A phenylalanine on a β-strand is the landmark of this site on a DUF4136 domain-containing protein from Alphaproteobacteria. Around its aromatic ring, strands and loops present a mix of aliphatic and charged side chains. The binder is a 124-residue nanobody (VHH), numbered sequentially along its chain rather than by an antibody scheme.

Target sequence: MMRQGFKILLLLSALTVAACAKTFEADVARFHRLEQPAGKSITIMPIDPEKKGSLEFEQYASLVRAQLIDAGYRPTEDNADIRVELDWLVSDGREKIFSRPGYYGGYPYYGGSFYHPYGFRSGFGHGFGGHGFGGYGYGYGGYGGSDVYSVTVYSVRLTLAMLNPQDEVLFEGRADTTLSNTNLPEAMPYLVQAMFSEFPGESGKSQRVELELPKGEDIGY

Starting nanobody sequence: AVQLQASGGGFVQPGGSLRLSCAASGFTLSIYSMGWFRQAPGKEREFVSYILPLTGRPYYEDSVKGRFTISRDNSKNTVYLQMNSLRAEDTATYYCAAAEPLGNMFNPEQAEYWGQGTQVTVSS

Predicted structure:
Amino acid sequence: MMRQGFKILLLLSALTVAACAKTFEADVARFHRLEQPAGKSITIMPIDPEKKGSLEFEQYASLVRAQLIDAGYRPTEDNADIRVELDWLVSDGREKIFSRPGYYGGYPYYGGSFYHPYGFRSGFGHGFGGHGFGGYGYGYGGYGGSDVYSVTVYSVRLTLAMLNPQDEVLFEGRADTTLSNTNLPEAMPYLVQAMFSEFPGESGKSQRVELELPKGEDIGY
Amino acid sequence: AVQLQASGGGFVQPGGSLRLSCAASGFTLSIYSMGWFRQAPGKEREFVSYILPLTGRPYYEDSVKGRFTISRDNSKNTVYLQMNSLRAEDTATYYCAAAEPLGNMFNPEQAEYWGQGTQVTVSS
């Protein structure tokens, strides 16, 4: 494995991928034996009684309802052919540590680019566009070989189950993603879209779903 | 081969609590619906609870809702049944079971594997 060069190449590979359209990613898994929808009626219910009737639940349920309509189901308020159970979970935050090159650490220093306040020994990467973001950091903030920083990340799971009136489970699915904040209302449309990607899909298959984000949108991803 | 080892039964007074465990072996991945059934002498085996493999969504027979809690620890390959506010009618042999996911988990004929059972006796 190339030492510093390989780390810089990995960072640059990630950066070059990020220069393309930014994507939302979710891991989706499903078990199901769904038949053709055939206009079967559905109703959407929370698992957690505390979420019943909440505005947040109704907002997320409306997203799921739209996807089920597109799949060929018909929403109803009672006596549904299928009861859809919707829930979501957000983890406690955890710290994820990253290393990135500082300005002078991201570029090879030409003879000790470490700047004291005047730049040479304290020089730091700014709009780095090459290798120079790896290896070290400096200034008051650039000292050492690289900038180390952390972000708090949250695991978010969307869960869905579909049952017939005899409480037989016809479908269960989960969609998992990681966010840098807990702004669920902005992320949930994408997580729901991922859950319904090629729905219902092959039973027992896990897949990474990637969805293109509108340019400049920040949903904590 | 899949083996299920149920334990944690015992004698308890009404209002007491017990925690049953069902240790599974032979699983490469946790892809089974896991559950508990119970059988009192002279009665049919009855559904108690099960838990889905992907979502962890639990389901309960009506008479145990709010008193029993099923959970799963995949790192230990074990399913638990926490039984609170026990009543005399909860007296039975409790069996853990594994089935392919989906379908009618209330029906014991759906289960592919069974543990040998553990006795729970609730008496004053």
């Amino acid at each position: 494995m190339m030492r510093q060069g390989f780390k810089i190449l990995l960072l640059l590979s990630a950066l070059t991928v990020a220069a393309c359209a930014k994507t939302f990613e979710a891991d989706v898994a499903r078990f199901h034996r769904l038949e053709q929808p055939a206009g079967k009626s559905i109703t959407i219910m929370p698992i957690d009684p505390e979420k019943k009737g909440s505005l947040e639940f109704e907002q997320y349920a409306s997203l799921v309802r739209a996807q089920l309509i597109d799949a060929g189901y018909r929403p109803t308020e009672d006596n549904a052919d299928i009861r859809v159970e919707l829930d979501w979970l957000v983890s406690d935050g955890r710290e994820k540590i990253f290393s990135r090159p500082g300005y002078y650490g991201g570029y090879p220093y030409y003879g000790g680019s470490f700047y004291h306040p005047y730049g040479f020994r304290s020089g730091f990467g700014h709009g780095f566009g090459g290798h120079g973001f790896g290896g070290y950091g400096y200034g008051y903030g650039g000292y050492g070989g690289s900038d180390v920083y952390s972000v708090t990340v949250y695991s978010v799971r969307l869960t869905l189950a579909m049952l017939n009136p005899q409480d037989e489970v016809l479908f269960e699915g989960r969609a998992d993603t990681t966010l840098s904040n807990t702004n669920l209302p902005e992320a949930m449309p994408y997580l729901v879209q991922a859950m319904f990607s090629e729905f219902p899909g092959e039973s027992g298959k896990s897949q990474r779903v990637e969805l293109e984000l509108p340019k400049g949108e920040d949903i904590g991803y | 081969a899949v083996q299920l080892q149920a334990s944690g039964g015992g004698f308890v007074q009404p209002g007491g609590s017990l925690r049953l465990s069902c240790a599974a072996s032979g699983f490469t991945l946790s892809i089974y619906s896991m559950g508990w059934f119970r059988q009192a002498p002279g009665k049919e085996r009855e559904f108690v609870s099960y838990i889905l493999p992907l979502t962890g969504r639990p389901y309960y027979e009506d008479s145990v809702k709010g008193r029993f809690t099923i959970s799963r620890d995949n790192s230990k390959n074990t399913v638990y049944l926490q039984m609170n506010s026990l009543r005399a009618e909860d007296t039975a042999t409790y069996y853990c079971a594994a089935a392919e996911p989906l379908g009618n988990m209330f029906n014991p004929e759906q289960a592919e594997y069974w543990g040998q059972g553990t006795q729970v006796t609730v008496s004053s």

Every complex described here is a computed model, and every outcome is a prediction drawn from those models, not a measurement. Each mutant is built on the working design, the best one so far, and all swaps are in the nanobody.

## Mutant 1: L102V and F106N

The mutant assessed here carries L102V and F106N, and its predicted binding is weaker than that of the starting design. In CDR3, L102 lies against target F31, H32, R33 and V169, and the shorter valine keeps all of these except V169. F106, in the same loop, rests on target D167, whereas asparagine finds no stable partner. Lost packing at either position could account for the decline, and neither swap is kept.

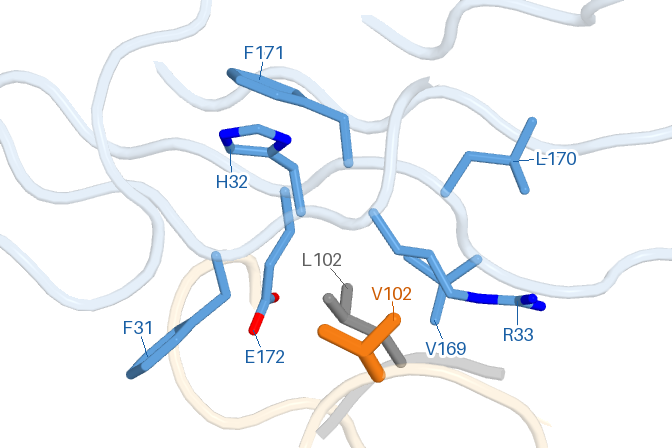
L102V beside target F31, H32, R33 and V169, with the old side chain in gray, the new one in orange and target residues in blue. Throughout, dashed lines are the polar contacts of just the one model drawn; some don't hold up in repeat predictions, and the text doesn't count them.

## Mutant 2: P101W and G103I

The predicted effect of P101W with G103I on binding is strongly detrimental. In the working design, CDR3 residue P101 sits against target F31, and the backbone of G103 hydrogen-bonds to that of target V169. The mutant cannot be placed reliably on the target, so its contacts are unknown. Both swaps add considerable bulk and may reshape the loop, but their contributions cannot be separated. The starting design stays in place.

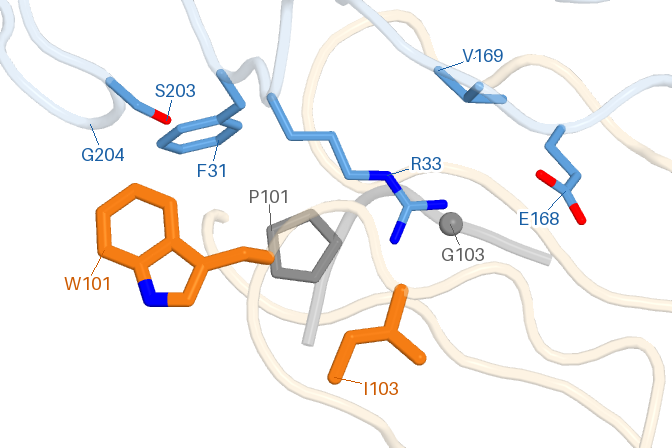
P101W and G103I, shown with target F31, R33, E168 and V169.

## Mutant 3: L54M and G103P

After L54M and G103P, modeled binding moves sharply downward. L54, in CDR2, nestles among target A29, R30, F31 and E172, and its backbone hydrogen-bonds to target E172 and R174. No dependable binding geometry emerges for the mutant. Methionine is more flexible than leucine, while proline at 103 restricts the backbone and removes its amide hydrogen where glycine pairs with target V169. Either change could be responsible, and both are dropped.

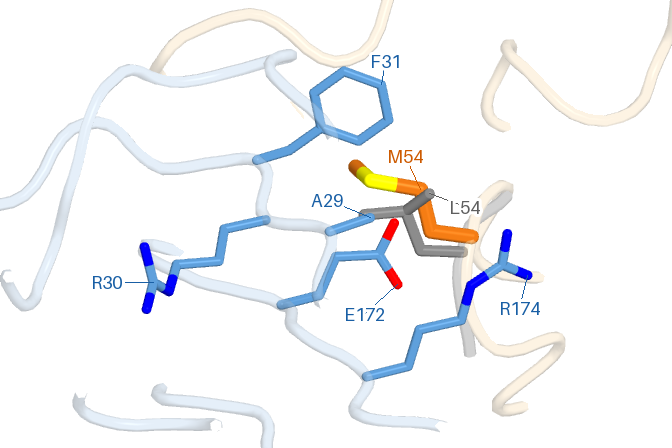
L54M, overlaid on the earlier design's pose, near target A29, R30, F31, E172 and R174.

## Mutant 4: I31T

In the I31T mutant, the predicted interaction with the target is strengthened. The nanobody's I31, in CDR1, only grazes the target's F31, whereas threonine settles against the ring. Both side chains are β-branched, but threonine is smaller and more polar, so the gain probably reflects fit more than hydrophobicity. As the only swap, I31T earns the credit and enters the working design.

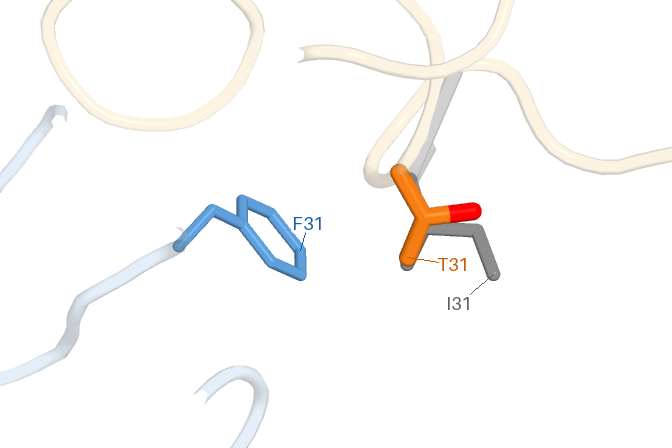
The nanobody swap I31T next to target F31.

## Mutant 5: Y59W and G103T

Against the target, Y59W with G103T makes for a better predicted binder. In CDR2, Y59 hydrogen-bonds to target E85 and touches target L163. Tryptophan gives up the E85 bond but spans target L163 and V169 and hydrogen-bonds to target D167. A broad indole with an NH donor plausibly suits this hydrophobic patch with its acidic edge.

T103 loses the backbone bond that glycine makes with target V169 and forms no lasting contact in its place. Elsewhere, N104 gains a hydrogen bond to the backbone of target D167, and R57 comes close to the like-charged target R83. L102 parts from target F171, and F106 from target D167. The contacts point to tryptophan as the useful swap, although this mutant does not isolate it. Both are carried forward.

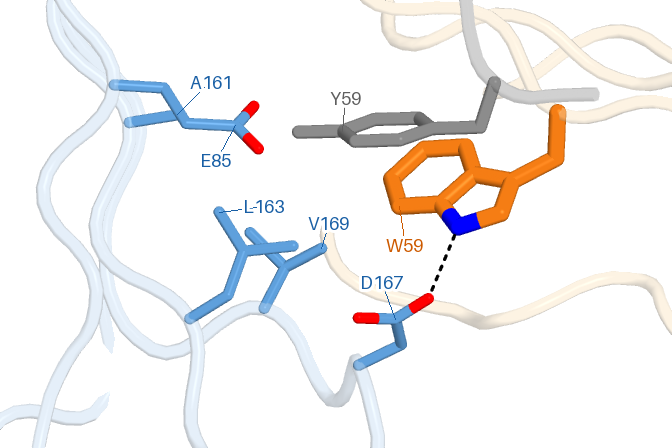
Y59W among target E85, L163, D167 and V169.

## Mutant 6: T31L and L102I

The swaps assessed here are T31L and L102I, and predicted binding is weaker than that of the working design. Leucine at nanobody position 31 makes only glancing contact with target F31, much as the original isoleucine does, which supports a preference for the smaller threonine. I102 reaches the same target residues as L102, namely F31, H32, R33 and V169. The visible loss is therefore at position 31, though altered branching at 102 may also cost something. Neither swap is retained.

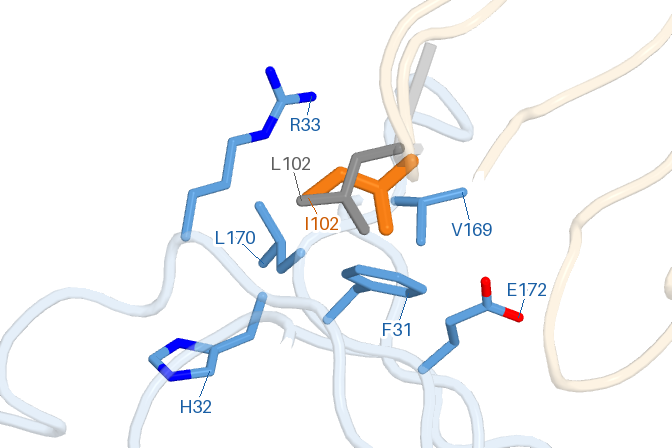
L102I with target F31, H32, R33 and V169.

## Mutant 7: T55A and T103S

The effect of T55A with T103S on computed binding is severely detrimental. T55, in CDR2, lies against target T159 and E172 and hydrogen-bonds to E172 through both its hydroxyl and its backbone. Alanine has no hydroxyl to offer. T103 has no persistent target contact, although serine could alter the conformational preferences of CDR3. The model finds no convincing placement for this mutant, so the cause remains open and the working design is unchanged.

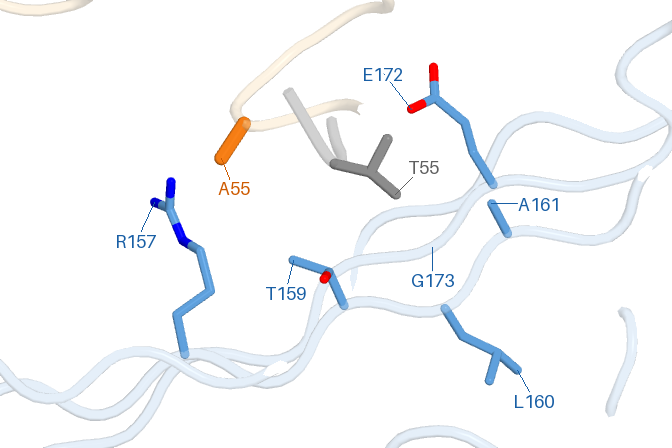
T55A, overlaid on the earlier design's pose, near target T159, A161 and E172.

## Mutant 8: P53R

According to the model, binding after P53R falls far below that of the working design. P53 fits against target F31 and E172, and it sits in the middle of the CDR2 segment that meets the target's strands. Arginine might seem a natural partner for the glutamate, but the mutant yields no trustworthy complex. The position probably needs the compactness or backbone constraint of proline, which stays.

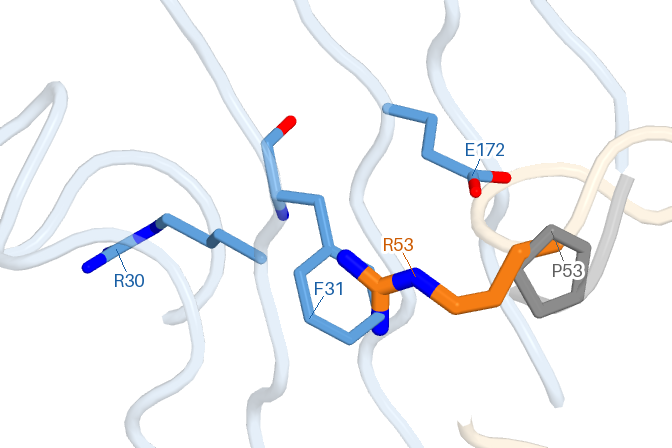
P53R, overlaid on the earlier design's pose, beside target R30, F31 and E172.

## Mutant 9: M105L

In the M105L mutant, the modeled interaction with the target is weakened. Neither methionine nor leucine at this CDR3 position touches the target consistently, so the contacts do not explain the result. An indirect effect on loop shape is possible. M105 is retained.

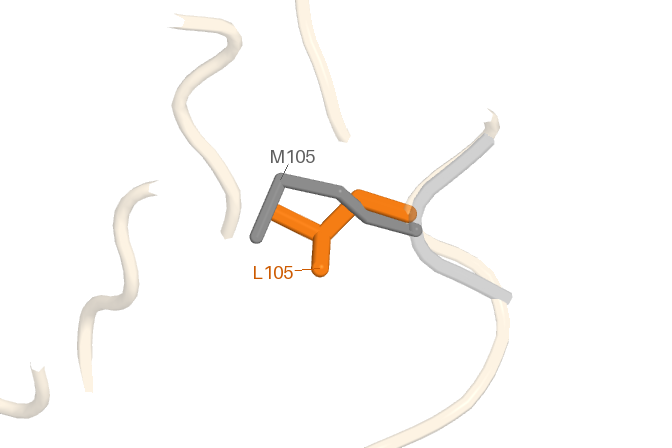
M105L, with no target residue close enough to be drawn.

## Mutant 10: P101Y and N104D

Together, P101Y and N104D make for a much worse predicted binder. Tyrosine at 101 still meets target F31, but D104 loses the hydrogen bond from asparagine to the backbone of target D167 and merely brushes target E168. A charged aspartate cannot donate that bond, and it may be repelled by this acidic stretch. W59 also loses its bond to target D167, and L102 its contact with target R33. Replacing P101 with a large aromatic residue may contribute too, as it may in mutant 2. Both swaps are discarded.

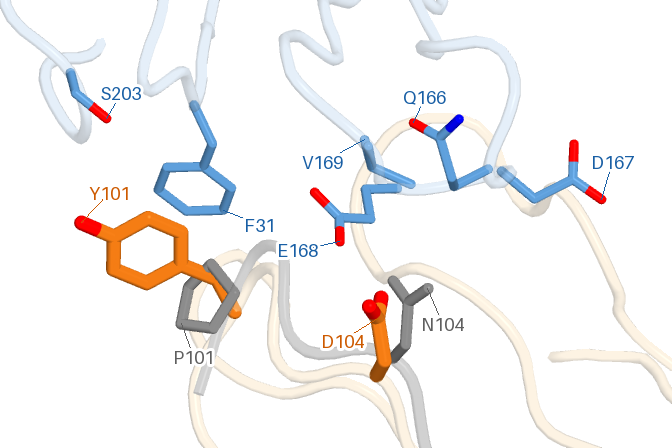
N104D and P101Y, shown with target F31, D167, E168 and V169.

## Mutant 11: W59Y and F106R

This mutant combines W59Y with F106R, and its computed binding is weaker than that of the working design. The restored tyrosine touches only target L163, giving up the contact with target V169 and the hydrogen bond to target D167. R106 just reaches D167, whereas F106 has no stable contact in the working design. R57 moves away from target R83, but any relief of repulsion is evidently not enough. The result is consistent with a preference for tryptophan at 59, and the pair is not adopted.

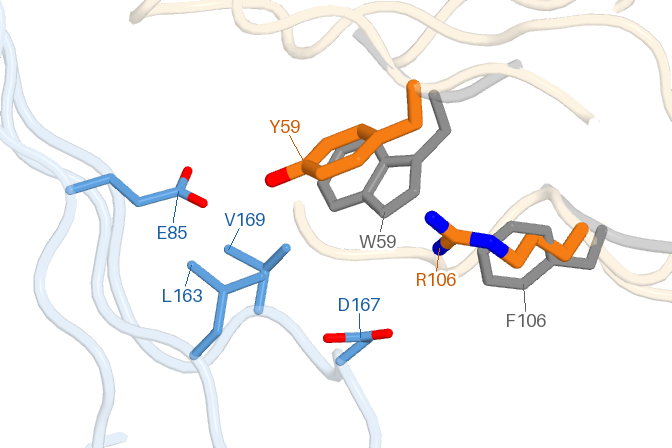
W59Y and F106R with target E85, L163, D167 and V169.

## Mutant 12: S33T and T55A

The predicted effect of S33T with T55A on binding is roughly neutral. Nanobody position 33, in CDR1, makes no sustained target contact as serine or threonine. A55 keeps the backbone hydrogen bond to target E172 but loses the hydroxyl bond and the packing against target T159 and E172. Meanwhile, L54 gains contact with target G173, and W59 loses contact with target V169.

The T55 side chain thus appears dispensable, at least alongside S33T, so its loss alone is an unlikely explanation for the steep drop in mutant 7. With no clear gain, the working design keeps S33 and T55.

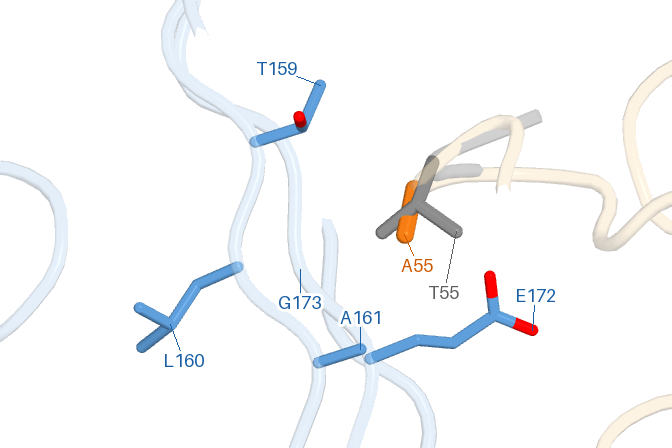
T55A beside target T159, A161, E172 and G173.

## Mutant 13: P53V and W59Y

With P53V and W59Y, modeled binding moves steeply downward. Valine still touches target F31 but exchanges proline's packing against target E172 for a backbone hydrogen bond. Y59 contacts target L163 and V169 and bonds to target E85 instead of D167. F106 returns to target D167, and R57 leaves target R83. However, T31 comes away from target F31, and N104 loses its bond to the target D167 backbone.

Changes across all three CDRs suggest a shift in how the nanobody sits. The decline exceeds that of mutant 11, which also carries W59Y, again hinting that P53 matters. Neither swap is kept.

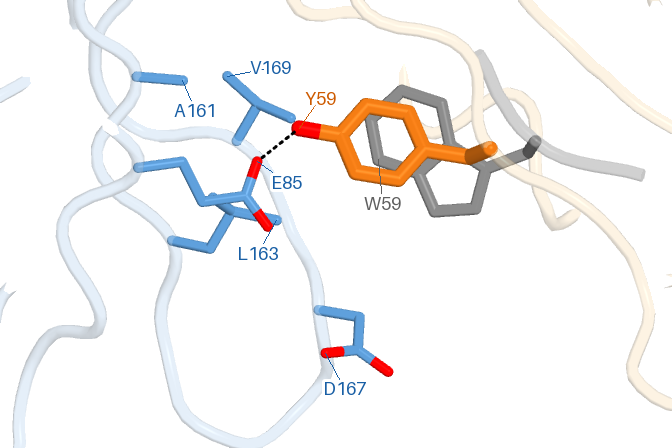
W59Y among target E85, L163, D167 and V169.

## Mutant 14: L29I and F106R

In the mutant carrying L29I and F106R, the predicted interaction with the target is strengthened. Nanobody position 29, in CDR1, has no regular target contact before or after the swap. R106 replaces a disengaged phenylalanine and forms a salt bridge with target D167, while N104 loses its hydrogen bond to that residue's backbone.

Charge pairing is the likeliest source of the gain, although an indirect contribution from I29 cannot be excluded. The same arginine hardly engages D167 in mutant 11, so its value may depend on W59 or I29 being present. Both swaps are carried forward.

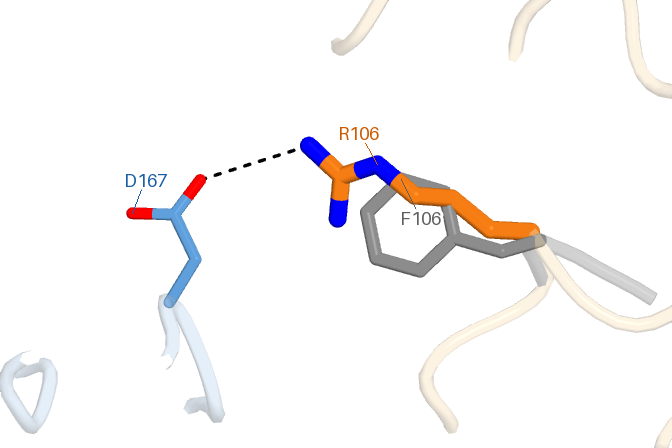
F106R next to target D167.

## The final design

Mutant 14 is the best design overall, and its predicted binding is far better than that of the starting nanobody. It carries L29I, I31T, Y59W, G103T and F106R, and its interface is modeled with confidence.

Final nanobody sequence: AVQLQASGGGFVQPGGSLRLSCAASGFTISTYSMGWFRQAPGKEREFVSYILPLTGRPWYEDSVKGRFTISRDNSKNTVYLQMNSLRAEDTATYYCAAAEPLTNMRNPEQAEYWGQGTQVTVSS

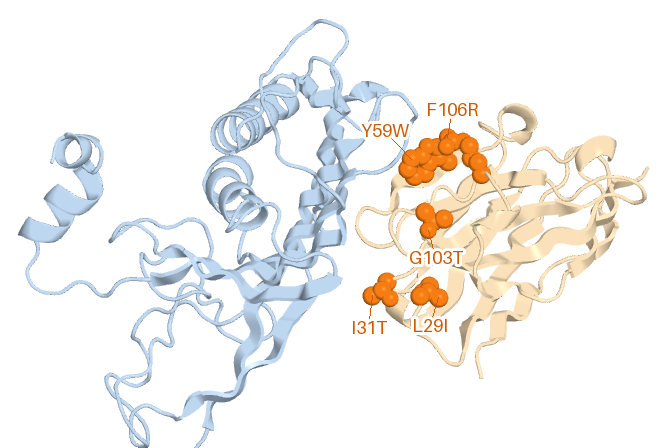
The whole final complex, with the target in pale blue, the nanobody in pale orange and the side chains that differ from the start as orange spheres.

## What the target favors

The predictions favor a binder that surrounds target F31 with small or medium, mostly nonpolar side chains: T31, P53, L54, P101 and L102. Single swaps directly support threonine at 31 and proline at 53, while the evidence for the others comes from paired swaps. CDR2 residues 52 to 55 also cover target E172, with backbone hydrogen bonds from positions 54 and 55, and the T55 hydroxyl can be spared in at least one setting. R57 forms a salt bridge with target E85 despite lying near target R83, though no swap tests it.

Around target L163, V169 and D167, the models prefer a broad aromatic hydrogen-bond donor at 59, tryptophan, together with a positive arginine at 106. They argue against replacing P53 and, less directly, against large aromatics at 101, β-branched residues at 102 and a negative charge at 104. Positions without lasting target contacts also call for care: methionine is preferred to leucine at 105, and although threonine is accepted at 103, the paired swaps that put isoleucine, proline or serine there are all predicted to bind far worse.